# Mutational analysis of a minibinder against a Pseudoroseomonas response regulator

A phenylalanine projects from a helix of the target, a response regulator from Pseudoroseomonas, at a site where nonpolar side chains lie among acidic ones. All structures and binding outcomes described here come from computational prediction, not from measurement.

Target sequence: MDDTAGPGPPHPCPRTPPAMPTAGSHVVIVDDDPDVCDALRFLLEADGRAARGYASAPEFLRAAPGEDIACLVLDYRLPDRNGLDLARQARALGIAAPILLIAGSPDPGLQQRAERLGIRHVLAKPLADDTLLQAIRDSLGPQDSGQPPTVS

Starting binder sequence: SERRRVRRELRRVFERYRRKMENADYRERLRLMFEFMFYMLKEAFPAFSPEEIMEMFEEFLKEVKRYFPKSELKRIRRAFRYLVRSRNQ

In silico complex, binder last:
């Protein structure tokens, strides 16, 4: 058995079948505030989900072909484009993962426009309850968490 | 008063979470901490300012800080501050 998560893994467990990667292993967050990215990553890690943050849309788009994306969480207001434009661009790169938007100010018709892009959830700020975690769980299912690749 | 009622309720609920943490592993302790944070924001929002909410949270965090490394306490505090501040956006 060999480790696939990069860092040195724990000991193999008896009776653990070989871990096969599922489609998409990380929740990816794009938000221009690094503290938001870290807070959301921490929240997701506490829920047992692997997460990665990008502080800019260009940096995300450059890295996206190499990312194994389980779910994409986009802030609607980014400095150089809105989150719907970023979602279109991610789709154009072949990213089929579920997309969630986080928006601070309601924009009339945003939900309908998001739905046309296959975006399942538009979440309003403030995130004062576990609505984000529920939306991610709904998109992935509880058993699609980023288990360590070397549970074995 | 309403503020005193909310403080008592938060204390009561926090005690339940603290007891669950006693027998939980680290990842479950983090999850429980975030569940309490969301509950606290929901219940405290109508009655307290963001500053008051942060002060109350620090009191609760002190009671469970032994369950978390110092670096994780900093991350917990940062995450809560983000959640509190996002209410005003």
């Amino acid at each position: 058995m060999d480790d696939t998560a990069g860092p040195g893994p724990p000991h193999p467990c008896p009776r653990t079948p070989p871990a096969m990667p599922t489609a998409g292993s990380h929740v990816v967050i794009v938000d221009d505030d690094p503290d938001v990215c870290d807070a959301l990553r921490f929240l997701l890690e506490a829920d047992g989900r692997a997460a990665r943050g990008y502080a800019s849309a260009p940096e995300f788009l450059r890295a996206a072909p190499g990312e194994d994306i389980a779910c994409l969480v986009l802030d609607y207001r980014l400095p150089d484009r809105n989150g719907l434009d970023l979602a279109r661009q991610a789709r154009a790169l072949g990213i089929a993962a579920p997309i969630l938007l986080i928006a601070g100010s309601p924009d009339p018709g945003l939900q309908q426009r998001a739905e046309r892009l296959g975006i399942r959830h538009v979440l309003a700020k403030p995130l004062a309850d576990d609505t984000l975690l529920q939306a991610i769980r709904d998109s992935l299912g509880p058993q699609d968490s980023g288990q360590p690749p070397t549970v074995s | 008063s309403e503020r005193r009622r909310v403080r008592r309720e938060l204390r009561r609920v926090f005690e339940r979470y603290r007891r669950k943490m006693e027998n939980a592993d680290y990842r479950e302790r983090l999850r429980l901490m975030f569940e309490f944070m969301f509950y606290m924001l929901k219940e405290a929002f109508p009655a307290f300012s963001p500053e008051e909410i942060m002060e109350m949270f620090e009191e609760f965090l002190k009671e469970v800080k032994r369950y978390f490394p110092k670096s994780e306490l900093k991350r917990i505090r940062r995450a809560f501050r983000y959640l509190v501040r996002s209410r005003n956006q």

The 89-residue binder meets the target through its second and fourth helices, with Leu30, Phe34, Glu72, Arg75 and Ile76 gathered around that phenylalanine, target Phe42. Each step mutates the incumbent, the best design so far, and is compared with it. Mutations are always in the binder.

## 1. Ser86Met

Ser86Met is introduced, and the predicted outcome for binding is no change. Ser86, on the fourth helix, only grazes the target loop from Lys125 to Leu127. The longer methionine rests against Lys125 and Leu127, but this closer contact brings no evident benefit, and the incumbent stays.

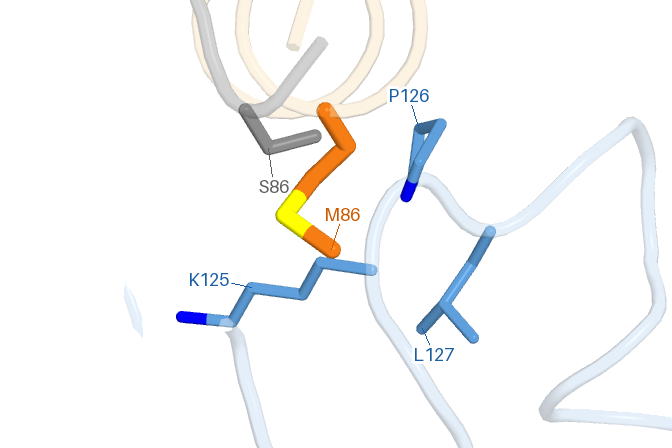
Ser86Met beside target Lys125, Pro126 and Leu127, with the old side chain gray, the new one orange and target residues blue. Each close-up shows one of several predicted models, with close polar atoms joined by dashes; a bond that most other predictions lack is treated as absent in the text.

## 2. Arg78Gln

Should the binder carry Arg78Gln, its predicted affinity holds steady. Arg78, on the fourth helix, lies against target Asp35 and forms a salt bridge with Asp38. Neutral glutamine keeps neither contact, while binder Arg87 picks up target Ala128. The bridge appears dispensable, but the mutation is not retained.

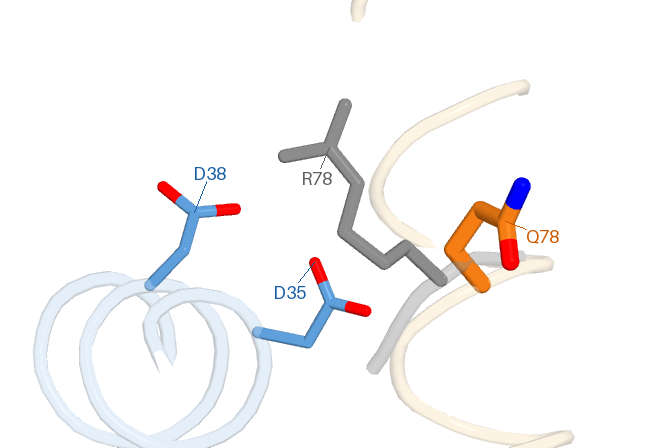
Arg78Gln with target Asp35 and Asp38.

## 3. Phe38His

If Phe38His is applied, predicted binding goes down. Phe38, on the second helix, contacts target Leu43, Asp129 and Asp130, whereas the variant cannot be placed reliably on the target. The smaller, more polar ring may cover Leu43 less well, and phenylalanine is kept.

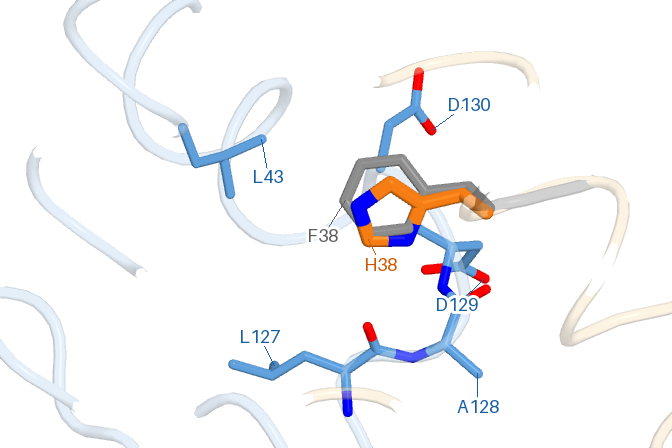
Phe38His, overlaid on the incumbent's pose, with target Leu43 and Leu127 to Asp130.

## 4. Arg78Tyr

With Arg78Tyr, the computed verdict is impairment. No dependable binding geometry emerges, and the mutation is dropped. Since glutamine gives up the bridge to target Asp38 without penalty, lost charge alone is an unlikely cause; the rigid ring may be awkward in this setting.

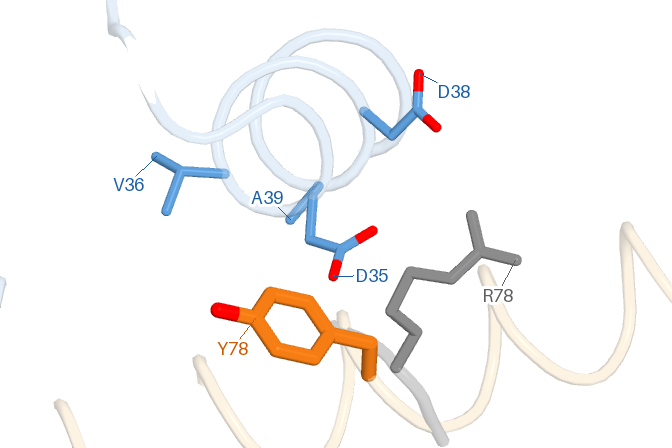
Arg78Tyr with target Asp35, Val36, Asp38 and Ala39.

## 5. Arg78Tyr/Arg87Glu/Gln89Tyr

Consider Arg78Tyr/Arg87Glu/Gln89Tyr, which is predicted to leave binding alone. The binder shifts, and Tyr78 hydrogen-bonds to target Asp33 while lying against Asp35 and Val36. The C-terminal substitutions give up contact with target Pro126 and Gly104, and binder Arg75 loses its bridge to target Glu45. Tolerance of Tyr78 thus seems to depend on the accompanying mutations. The incumbent stands.

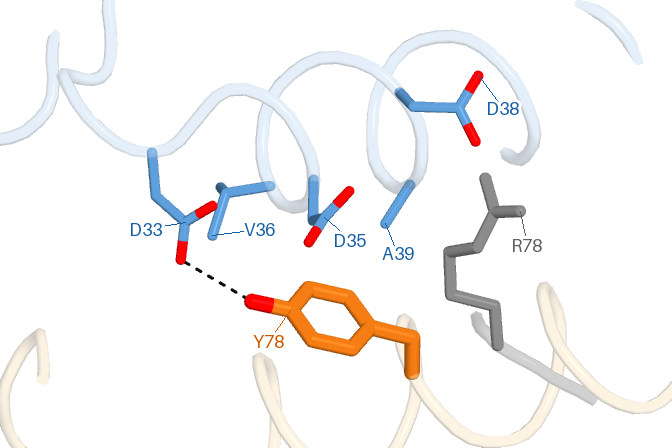
Arg78Tyr with target Asp33, Asp35, Val36, Asp38 and Ala39.

## 6. Arg27Phe

Arg27Phe has a predicted consequence for complex formation: a loss. Arg27, on the second helix, only brushes target Ala46, Asp47 and Gly48, yet the variant has no well-defined docking position and is discarded. Such light contacts do not explain the result, although an aromatic ring may suit this polar edge poorly.

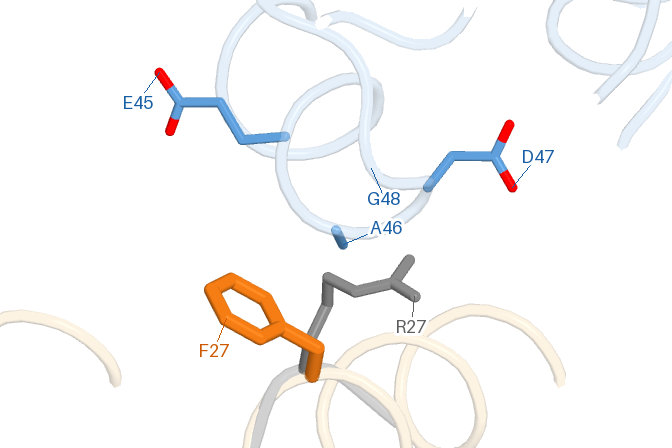
Arg27Phe, overlaid on the incumbent's pose, with target Glu45 to Gly48.

## 7. Arg78Lys

The binder receives Arg78Lys, and the modelled outcome is no change. Lysine preserves the positive charge but pairs with target Asp35 instead of Asp38, and binder Arg87 leaves target Pro126. Either aspartate seems an adequate partner, and arginine remains.

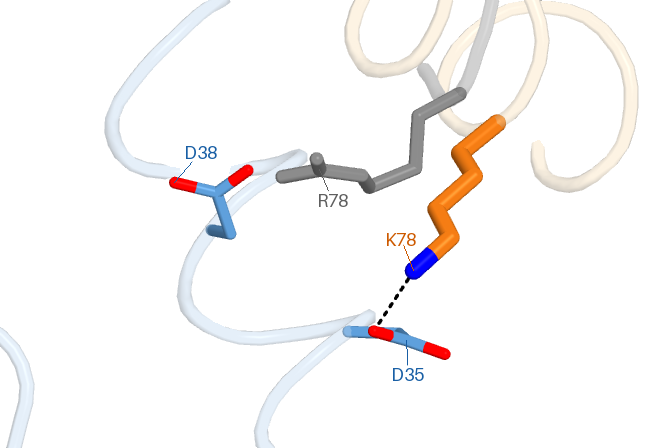
Arg78Lys with target Asp35 and Asp38.

## 8. Leu83Arg

Should the binder carry Leu83Arg, its affinity is expected to fall. Leu83, on the fourth helix, makes only glancing contact with target Leu127, and the variant yields no trustworthy complex. Arginine would bring a charge near target Leu40, Leu43 and Leu127, where shedding its water is probably costly. It is not adopted.

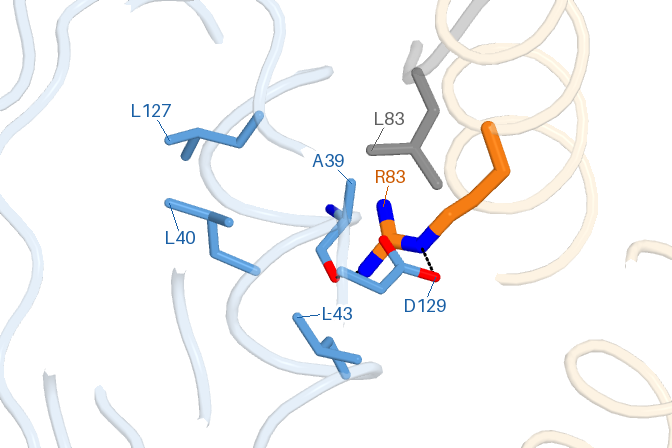
Leu83Arg with target Ala39, Leu40, Leu43, Leu127 and Asp129.

## 9. Arg31Asp/Arg78Lys/Ser86Tyr

If Arg31Asp/Arg78Lys/Ser86Tyr is applied, computed binding goes down. The binder's placement becomes uncertain, and the set is rejected. Lys78 is tolerated alone, so suspicion falls on the other mutations or the combination. Asp31 puts a negative charge where arginine skirts target Asp47, and Tyr86 may crowd the target's Lys125 to Leu127 loop.

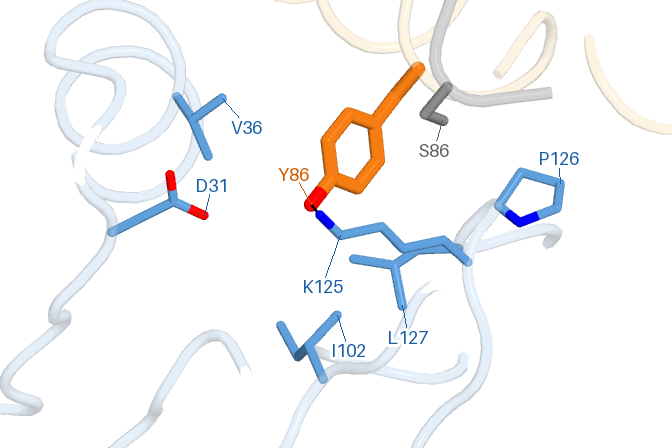
Ser86Tyr with target Asp31, Val36, Ile102, Lys125, Pro126 and Leu127.

## 10. Arg31Lys

With Arg31Lys, the predicted verdict is no change. Both side chains extend from the second helix to the margin of target Ala46 and Asp47. Charge and contacts are conserved, which probably accounts for the tie, and the incumbent is unchanged.

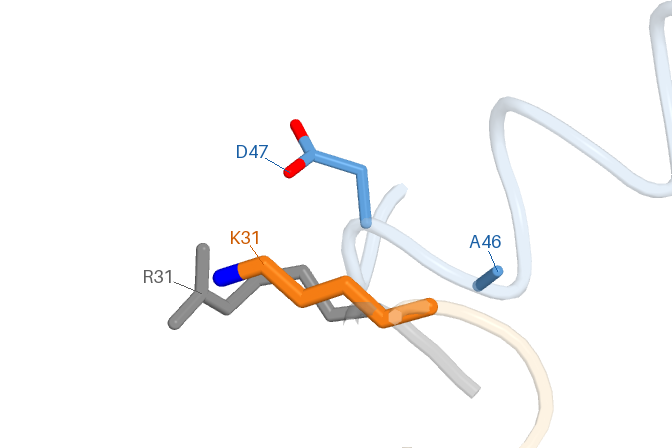
Arg31Lys with target Ala46 and Asp47.

## 11. Arg27Asn/Leu30Met/Ala79Met

Consider Arg27Asn/Leu30Met/Ala79Met, which is expected to leave binding where it is. On the fourth helix, Met79 settles against target Ala39, Phe42 and Leu43, a surface that alanine scarcely reaches. However, Asn27 makes no lasting contact, Met30 keeps target Phe42 but loses Ala46, and binder Glu72 and Arg87 disengage. Gains and losses may cancel, and none of the mutations is carried forward.

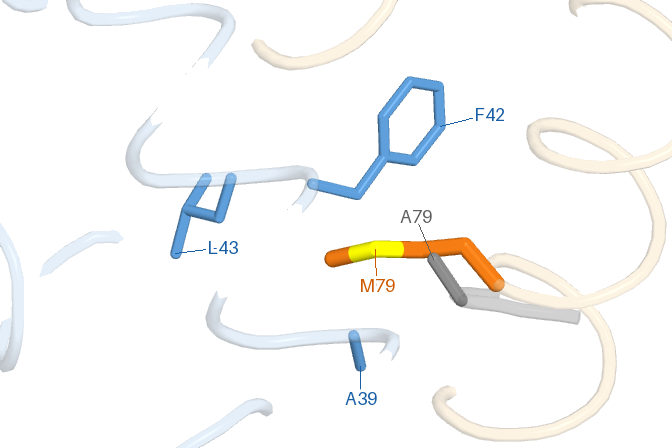
Ala79Met with target Ala39, Phe42 and Leu43.

## 12. Phe38Tyr/Arg78Glu/Gln89Glu

For Phe38Tyr/Arg78Glu/Gln89Glu, the predicted consequence is a loss. No credible arrangement of the complex is found, and the incumbent stays. Glu78 would face target Asp35 and Asp38, Glu89 adds further negative charge, and Tyr38 adds a hydroxyl to the ring beside target Leu43. Repulsion is plausible, but the effects cannot be separated.

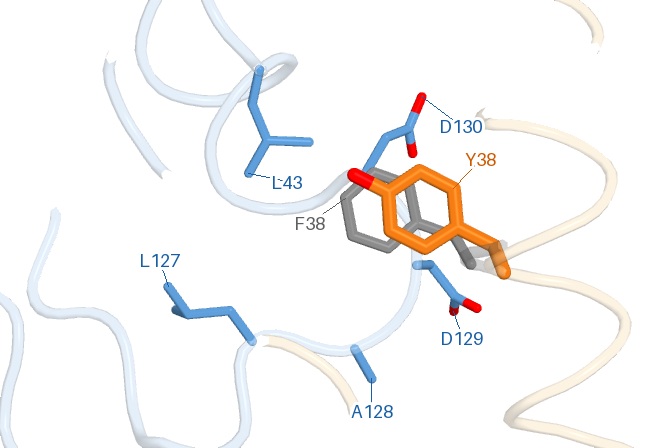
Phe38Tyr with target Leu43 and Leu127 to Asp130.

## 13. Phe34Val

Phe34Val is introduced, and the predicted outcome is a large improvement. Valine, on the second helix, touches the same target residues as phenylalanine: Phe42, Leu43 and Ala46. The binder repositions, bringing its Ala79 against target Phe42 and Leu43 and moving its Phe38 from Leu43 to Leu133, while Leu30 leaves Ala46. The bulky ring may have been preventing a closer fit. This variant becomes the incumbent.

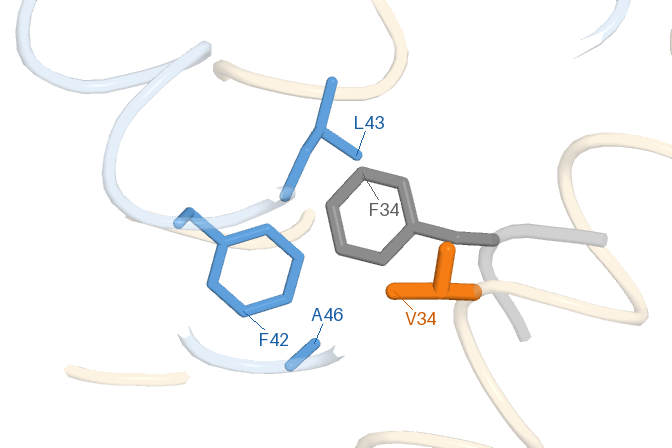
Phe34Val with target Phe42, Leu43 and Ala46.

## 14. Arg75Leu

Should the binder carry Arg75Leu, its modelled affinity falls. Arg75, on the fourth helix, lies against target Phe42 and bridges to Glu45, despite the like charge of nearby Arg41. Leucine keeps only the Phe42 contact. The salt bridge seems to be worth more here than relief from repulsion, so arginine is kept.

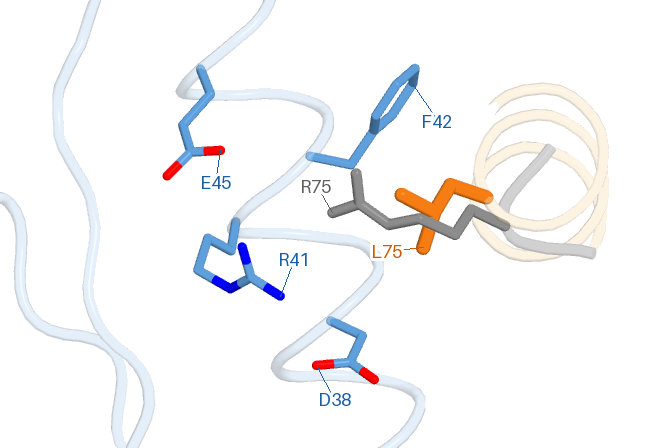
Arg75Leu with target Asp38, Arg41, Phe42 and Glu45.

## 15. Arg31Phe/Glu72Trp/Ala79Phe

If Arg31Phe/Glu72Trp/Ala79Phe is applied, predicted binding stays flat. Trp72 meets target Phe42, and Phe79 meets Ala39, Phe42 and Leu43, just as their predecessors do; Phe31 remains peripheral. The binder shifts, and its Leu30, Val34 and Phe38 lose target Phe42, Leu43 and Leu133, respectively. The added bulk appears to displace existing contacts, and the set is not retained.

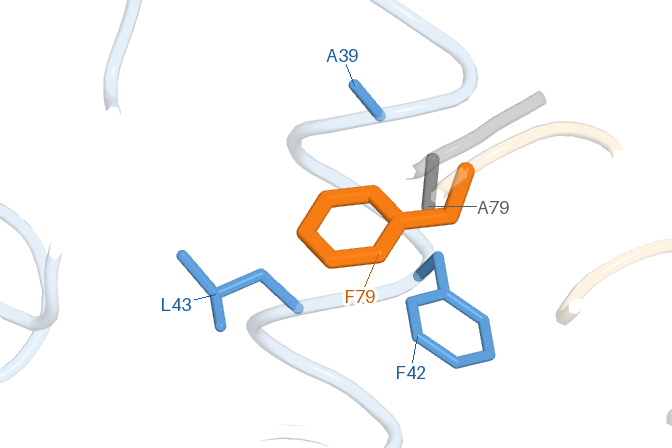
Ala79Phe with target Ala39, Phe42 and Leu43.

## 16. Leu83Met

With Leu83Met, the computed verdict is a large improvement. Leu83 by now rests on target Leu43, and methionine reaches both Leu43 and Leu127. As the binder adjusts, its Phe38 regains Leu43 and its Arg85 bridges to target Asp33 and Asp35, while Arg78 leaves Asp35 and Ala79 leaves Leu43. Methionine is flexible like the arginine of step 8 but uncharged, which probably suits these leucines. The variant is the new incumbent.

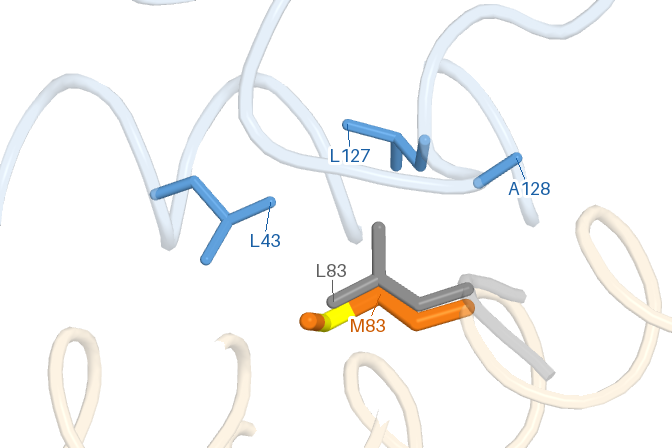
Leu83Met with target Leu43, Leu127 and Ala128.

## 17. Arg27Gln/Lys70Glu/Tyr82Val

Consider Arg27Gln/Lys70Glu/Tyr82Val, which is predicted to improve binding. Gln27 replaces arginine's faint contacts with hydrogen bonding to the target backbone at Glu45 and Ala46. Val82, on the fourth helix, keeps tyrosine's contacts with target Val36, Ala39 and Leu127 and adds Asp35. Position 70 has no persistent contact before or after. Although binder Met83 loses target Leu127 and Glu72 loses Phe42, all three mutations are carried forward, with their individual contributions unresolved.

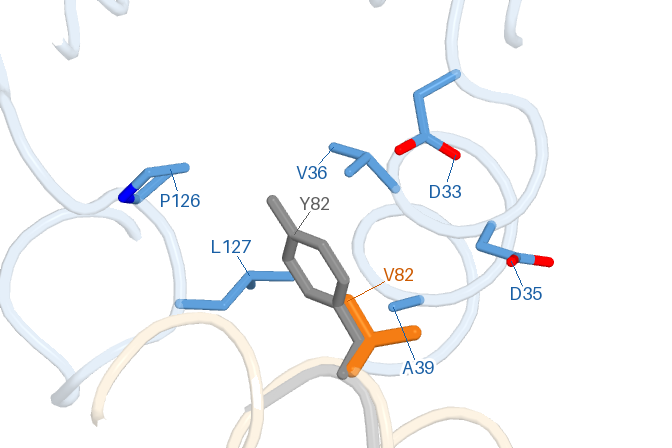
Tyr82Val with target Asp33, Asp35, Val36, Ala39, Pro126 and Leu127.

## 18. Val82Ala/Arg85Lys/Gln89Thr

For Val82Ala/Arg85Lys/Gln89Thr, the predicted consequence is no difference. Ala82 retains only target Asp35, Lys85 drops the bridge to target Asp33, and binder Met83 leaves target Leu43. Thr89 preserves the backbone hydrogen bond to target Lys125. The contacts do not explain why these losses cost so little. The incumbent stands.

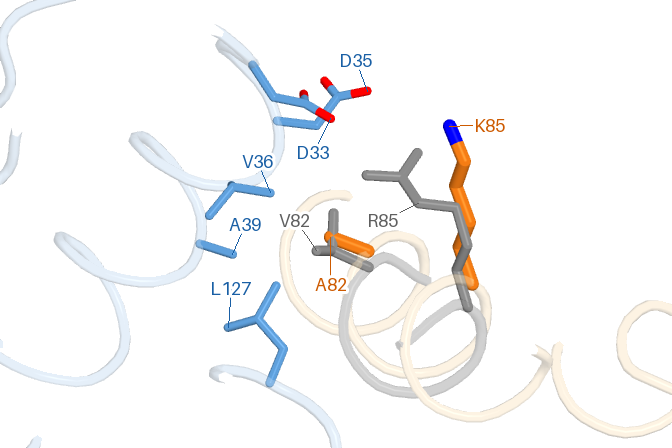
Val82Ala/Arg85Lys with target Asp33, Asp35, Val36, Ala39 and Leu127.

## Final design and requirements of the site

The best design is that of step 17, carrying Arg27Gln/Phe34Val/Lys70Glu/Tyr82Val/Leu83Met. It is predicted to bind far better than the starting design, through a well-defined interface.

Final binder sequence: SERRRVRRELRRVFERYRRKMENADYQERLRLMVEFMFYMLKEAFPAFSPEEIMEMFEEFLKEVKRYFPESELKRIRRAFRVMVRSRNQ

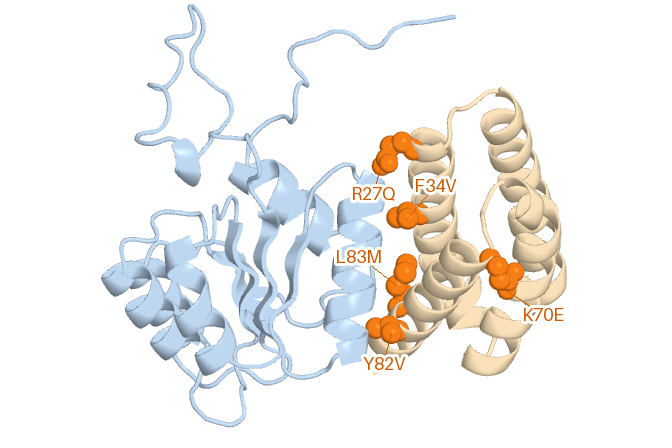
The final complex, with the target pale blue, the binder pale orange and side chains that differ from the start as orange spheres.

The predictions favor a closely fitted nonpolar surface over target Phe42 and Leu43, supplied by binder Leu30, Val34, Met37, Phe38, Ile76, Ala79 and Met83. The clearest preferences are for compact valine at 34 and flexible, uncharged methionine at 83, with phenylalanine retained at 38. Extra bulk at 72 and 79, tested only in combinations, brings no net gain.

Around this core, the predictions favor Arg75 paired with target Glu45. Gln27 at the end of the target helix and Val82 over target Val36 and Ala39 are supported only jointly, together with Glu70. The salt bridges from binder positions 78 and 85 appear replaceable. The changes to avoid, on these predictions, are arginine at 83, histidine at 38, phenylalanine at 27, leucine at 75 and tyrosine alone at 78. Acidic residues at 31 or 78, near the target's aspartates, are also suspect, although neither is tested alone.